Editing a nanobody against an FtsK gamma domain-containing protein

The starting design was a 125-residue nanobody set against a largely helical surface of an FtsK gamma domain-containing protein from Micrococcaceae. All structures and binding effects described here were computed, and none is an experimental measurement.

Target sequence: MLSDEDRDLLLQATELVVTTQFGSTPMLQRKLDLSYAQAERIMQVLESHQVVGSAQEPRPREVMVSVDRLASVLDRLKGEGGAP

Starting nanobody: QVQLVESGGGLVQPGGSLRLSCAASGFDFDGQWMNWVRQPPGKGLEWVSDILPLTSFATYADSVEGRFTIIRDNDKKMVYLQMTSLKTEDTAVYYCARGPPIFDGGHLITHLEYEGQGTQVTVSS

Predicted structure:
Amino acid sequence: MLSDEDRDLLLQATELVVTTQFGSTPMLQRKLDLSYAQAERIMQVLESHQVVGSAQEPRPREVMVSVDRLASVLDRLKGEGGAP
Amino acid sequence: QVQLVESGGGLVQPGGSLRLSCAASGFDFDGQWMNWVRQPPGKGLEWVSDILPLTSFATYADSVEGRFTIIRDNDKKMVYLQMTSLKTEDTAVYYCARGPPIFDGGHLITHLEYEGQGTQVTVSS
Repeated sequence: MLSDEDRDLLLQATELVVTTQFGSTPMLQRKLDLSYAQAERIMQVLESHQVVGSAQEPRPREVMVSVDRLASVLDRLKGEGGAP
Repeated sequence: QVQLVESGGGLVQPGGSLRLSCAASGFDFDGQWMNWVRQPPGKGLEWVSDILPLTSFATYADSVEGRFTIIRDNDKKMVYLQMTSLKTEDTAVYYCARGPPIFDGGHLITHLEYEGQGTQVTVSS
């Protein structure tokens, strides 16, 4: 179950990978001050939302959202479980 | 034309506070990752802090964490750096810069763009 803290992390992670176009678990780990396991769990959630592609170790995951779609994706993630 | 204009620097005693401002124009500020960097006397540029354009998530260099706060105001196209508990080691010219500050192995792997002349902060007893 996602806490409010984990939801904020999800939004921050989305912005990080989309603005950089770099689907790197180590980058999330360092930027968000997370363990590797936490960062990888967030990446799996982003994959389920089609923000990134599947794991391709050692390569970064594909980023599936362009920068111009970032604001709408963030709004959708904030409003999830609410309205379309 | 892109402009970044820093202000708010000055002479302050150790333990003091200052608030730096950066006025931005000529680019899409609302979509831009913004940073503060500084250049201490006789040294190269040092990254200080950044703030994401949409979530406003902020990060800080270890040396300033807990003492400095970066703030953005997208309506006014402004970035601020609120500095408290200032130390002599904080003496530097401070610049605002745009672009993602991505580090790999402790090294900045992206180029930050700064245009202004900076603002001098001097912390001295």

Numbering runs sequentially along each chain, with no antibody scheme. The nanobody's CDR2 loop gathered around target Glu15, with Leu52 and Pro53 packed against it and Leu54 and Thr55 hydrogen bonded to it. Binder Trp33 covered target Leu16, Thr19 and Thr20, while binder Asp50 and Thr59 held target Lys31. From CDR3, Ile102 reached target Thr20 and Asp104 reached target Arg30. Each round edited the best design so far, called the parent.

Round 1 made P53R+F57I, replacing a proline that lay against target Glu15 and a phenylalanine that touched target Gln12 and Leu32. Predicted affinity was lower, and the variant could not be placed reliably on the target. Losing the proline may have loosened the loop, but neither edit was tested alone.

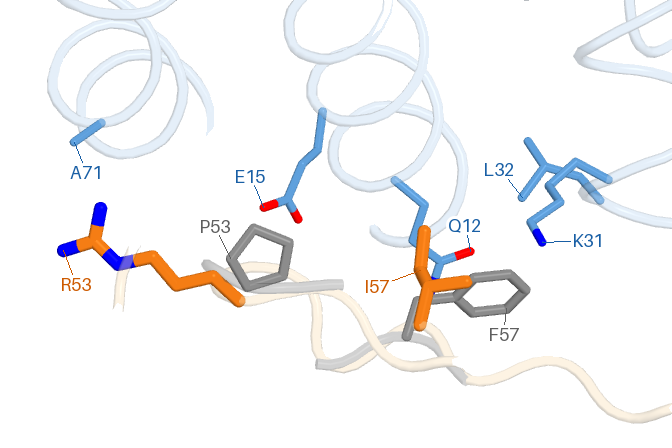
P53R+F57I laid onto the parent's pose near target Gln12, Glu15 and Leu32, with old side chains gray, new ones orange and target residues blue. In every panel, a dashed line is a polar contact in that particular model; the text follows the consensus of the predictions, so the two can differ.

Round 2, D104E, lengthened the acid that formed a salt bridge with target Arg30. Predicted affinity was essentially unchanged, and the parent stayed. Glu104 made no lasting contact with the target, suggesting that the bridge had contributed little.

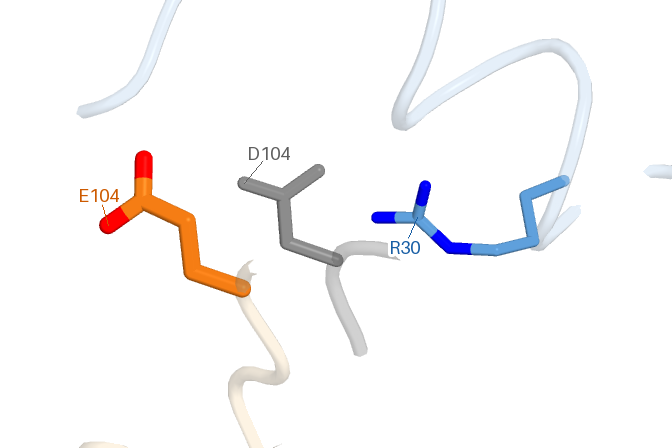
D104E beside target Arg30.

Round 3 tried W33H+F103Y. Trp33 spanned target Leu16, Thr19 and Thr20, whereas Phe103 only grazed target Arg30. The pair was inferior by the score and gave no dependable pose. A smaller, more polar histidine might cover the tryptophan's patch poorly, though its effect was not isolated.

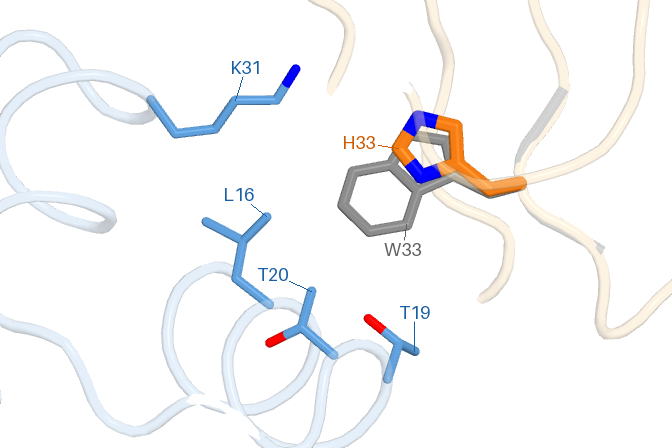
W33H laid onto the parent's pose, with target Leu16, Thr19, Thr20 and Lys31.

In round 4, L52Y+T59Y replaced a leucine resting on target Glu15 and Leu16 and a threonine that packed against and hydrogen bonded to target Lys31. The edits were expected to reduce affinity. No trustworthy pose emerged, so crowding by the two larger rings is only a guess.

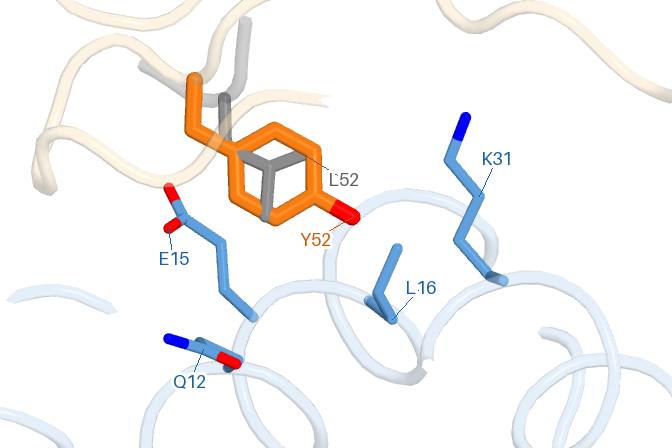
L52Y on the parent's pose, near target Gln12, Glu15, Leu16 and Lys31.

Round 5 combined F57L+F103Y, changing the ring against target Gln12 and Leu32 and the ring that brushed target Arg30. Predicted affinity was higher, and this became the parent. Leu57 kept both contacts and added target Leu16, while Tyr103 settled against target Thr20 and Phe22. Binder Leu54 lost target Ala71, and binder Ile102 lost target Thr20. Leucine may fit between the target's leucines better than a flat ring, but either edit could have supplied the gain.

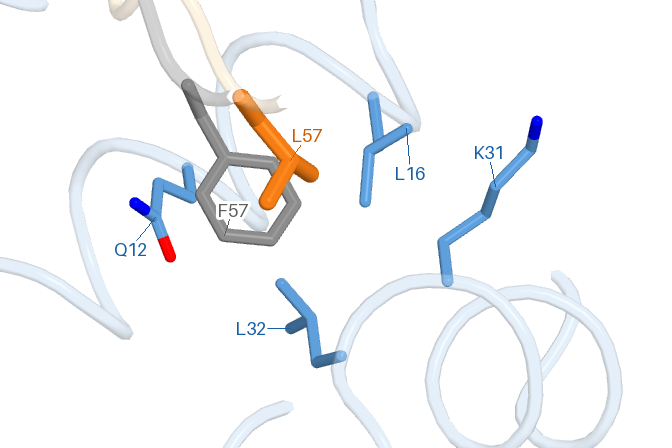
F57L among target Gln12, Leu16, Lys31 and Leu32.

Round 6 made D50E+A58I. Asp50 was salt bridged to target Lys31, and Ala58 had no consistent target contact. The variant was superior by the score, so both edits were carried forward. Glu50 kept the bridge and also packed against the lysine, plausibly through its extra methylene, while Ile58 stayed off the target. Binder Thr59 lost its hydrogen bond to that lysine, and Pro53 eased away from target Glu15.

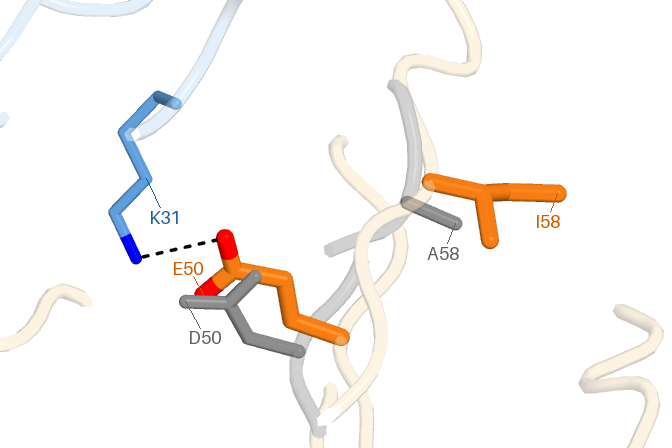
D50E+A58I with target Lys31.

Round 7 tested T55Y+P101Q. Thr55 nestled against target Leu11, Gln12 and Glu15, hydrogen bonding to the glutamate through both backbone and side chain. Pro101 hardly reached target Thr20. Predicted affinity was far lower, with no reliable placement. Tyrosine probably cannot reproduce threonine's short hydroxyl reach in that space, although losing the proline may also have mattered.

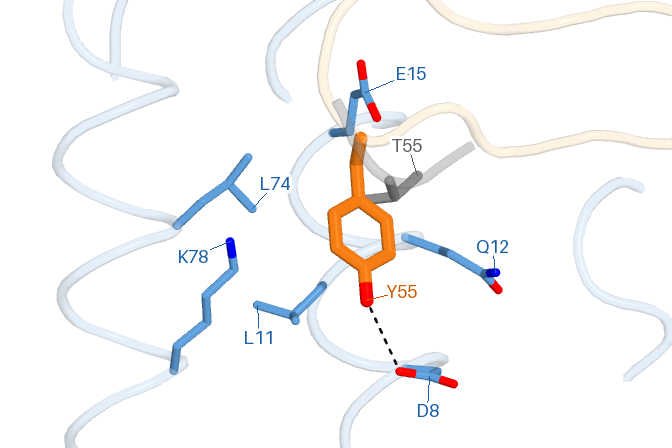
T55Y with surrounding target residues, including Leu11, Gln12 and Glu15.

Round 8, I58P+H111N, changed two binder residues that made no persistent contact with the target. It was inferior by the score. Neither replacement engaged the target either. Binder Trp33 gained a hydrogen bond to target Thr19, binder Pro100 lost its packing there, and Pro53 returned to target Glu15. These shifts do not explain the result, though proline may have strained the backbone.

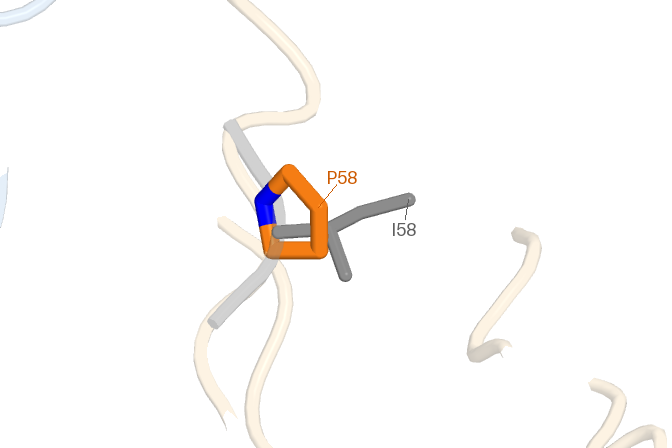
I58P, with no target residue close enough to draw.

Round 9 restored two starting residues with E50D+Y103F. In the parent, Glu50 paired with and packed against target Lys31, and Tyr103 now lay on target Phe22 and Met27. The reversal was expected to reduce affinity. Asp50 kept only the salt bridge, and Phe103 merely skimmed target Arg30. Binder Ile102 picked up target Thr20 and Phe22, while Pro100 left target Thr19. Lost packing at either edited site could account for the decline.

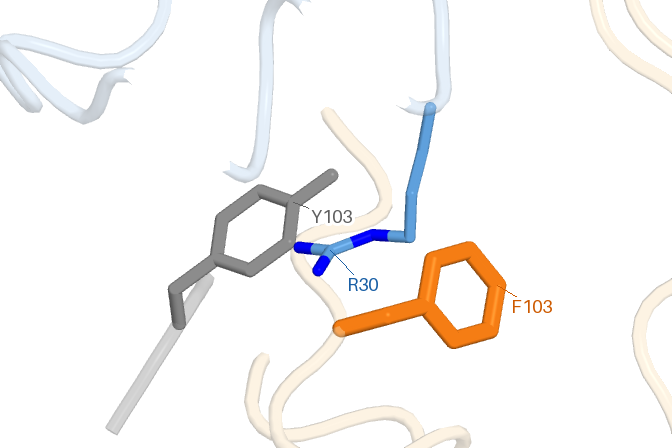
Y103F near target Arg30, with the parent laid onto the variant's pose.

Round 10 brought T55R+P101W, replacing the threonine bonded to target Glu15 and the proline at the edge of target Thr20. Predicted affinity was lower, and the nanobody shifted on the target. Arg55 scarcely met Glu15, while Trp101 made a backbone hydrogen bond to target Lys31. Binder Trp33 rearranged its contacts, and Tyr103 lost target Phe22. The new interactions apparently did not repay the loss of the threonine's network.

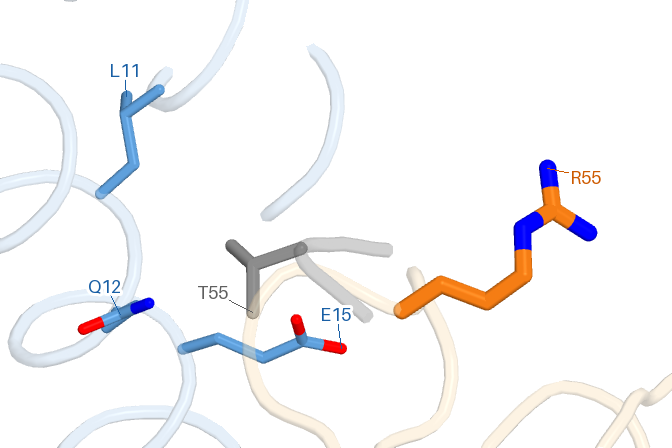
T55R beside target Leu11, Gln12 and Glu15.

Round 11 made E50D alone, shortening the acid that lay along target Lys31. The result was inferior by the score. The salt bridge survived without the packing, and binder Tyr103 traded target Met27 for Arg30. With charge unchanged and Ile58 still present, this isolated a preference for glutamate, probably owing to its greater reach.

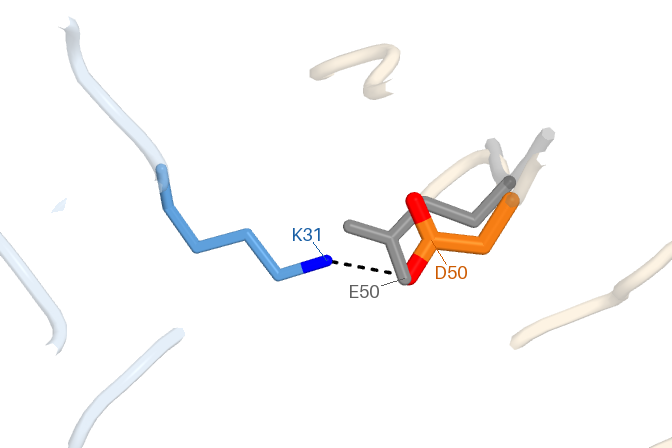
E50D beside target Lys31.

Round 12, Y103H, exchanged the ring resting on target Phe22 and Met27. This edit was expected to enhance affinity and entered the parent. His103 stayed against Phe22 and hydrogen bonded to the backbone of target Gln21, while binder Leu108 gained contacts with Phe22 and Met27. The smaller polar ring seems to suit this target loop, satisfying a backbone group while leaving room for the leucine.

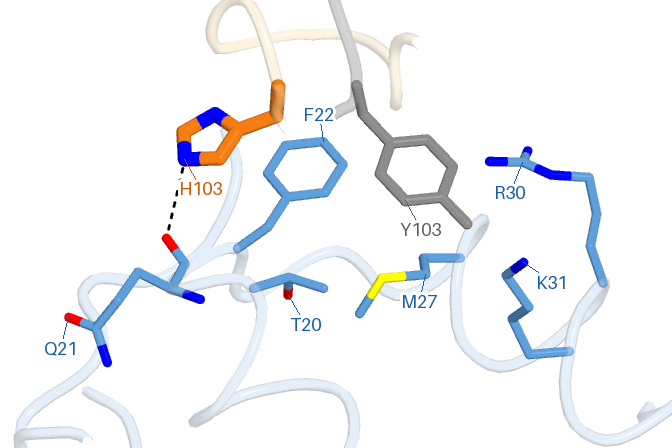
Y103H with target residues including Thr20, Gln21, Phe22 and Met27.

Round 13 tried T55D+L57F. Thr55 still bonded to target Glu15, and Leu57 touched target Gln12, Leu16 and Leu32. The variant was far inferior by the score and had no credible pose. Aspartate next to Glu15 would likely be repelled, and phenylalanine may have given up the leucine's fit, but their shares cannot be separated.

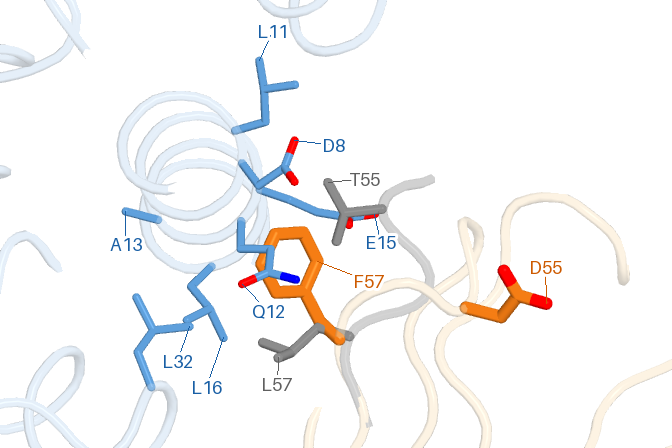
T55D+L57F on the parent's pose, near target Leu11, Gln12, Glu15, Leu16 and Leu32.

In round 14, H103L+G106Q replaced the histidine engaging target Gln21 and Phe22 and a glycine that just brushed Phe22. Predicted affinity was much lower. Leu103 packed against target Phe22 and Met27 without the hydrogen bond, and Gln106 found no stable partner, although binder Glu50 gained packing on target Lys31. The missing bond is one plausible cause, and lost glycine flexibility is another.

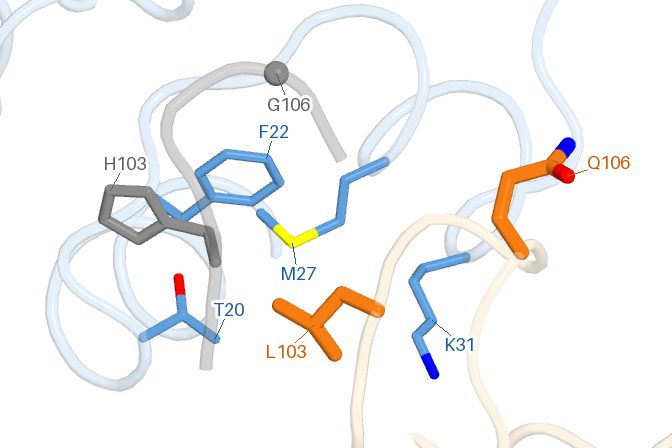
H103L+G106Q near target Thr20, Phe22, Met27 and Lys31, with the parent laid onto the variant's pose.

Round 15 made P53L+G106I, at residues in only glancing contact with target Glu15 and Phe22, respectively. The pair was expected to reduce affinity sharply, and its placement was uncertain. Since proline and glycine both shape backbones, altered loop conformation is a reasonable suspicion, as is the added bulk.

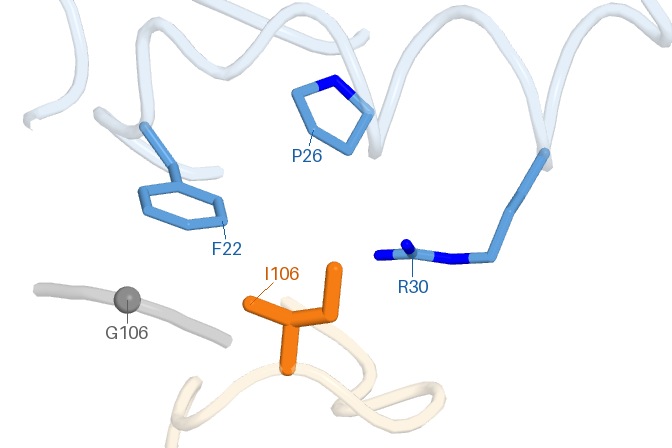
G106I on the parent's pose, near target Phe22, Pro26 and Arg30.

Round 16 tested S56D+L108N. Ser56 sat at the fringe of target Glu15, while Leu108 covered target Thr20, Phe22 and Met27. Predicted affinity was far lower. Asp56 remained marginal, and Asn108 held none of the leucine's contacts. Uncovering that largely hydrophobic patch probably hurt, and another acid near Glu15 may have added to the cost.

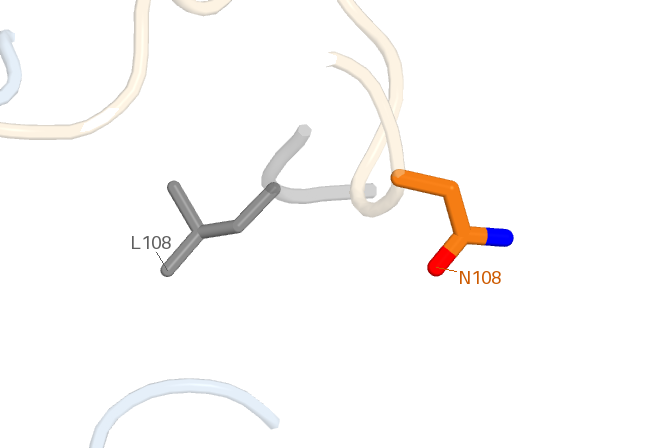
L108N, with the parent laid onto the variant's pose and no target residue near enough to draw.

The best design was the one from round 12, carrying D50E+F57L+A58I+F103H relative to the start. Its predicted affinity was far higher than the starting design's, and its interface was modelled with moderate confidence.

Final nanobody: QVQLVESGGGLVQPGGSLRLSCAASGFDFDGQWMNWVRQPPGKGLEWVSEILPLTSLITYADSVEGRFTIIRDNDKKMVYLQMTSLKTEDTAVYYCARGPPIHDGGHLITHLEYEGQGTQVTVSS

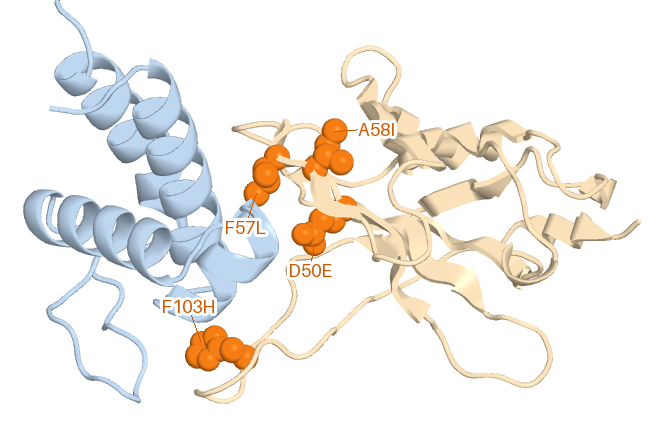
The whole final complex, with the target pale blue, the binder pale orange and side chains that differ from the start as orange spheres.

Against this target, the predictions favor a compact CDR2 around target Glu15, with binder Leu54 providing a backbone hydrogen bond and Thr55 a small hydroxyl-bearing side chain. They favor hydrophobic cover over target Leu16 from binder Trp33, Leu52 and Leu57, and glutamate over aspartate at binder position 50, facing target Lys31. In CDR3, they favor a small polar ring at 103 that can bond to the backbone of target Gln21, with an aliphatic residue at 108 over target Phe22 and Met27. The salt bridge to target Arg30 appeared dispensable.

The predicted warnings come mostly from paired edits and are less certain. They argue against bulky or charged residues at binder position 55, acids near target Glu15, tyrosines at binder 52 and 59 together, polar replacements for binder Trp33 or Leu108, and large side chains in place of the binder's Pro53, Pro101 and Gly106.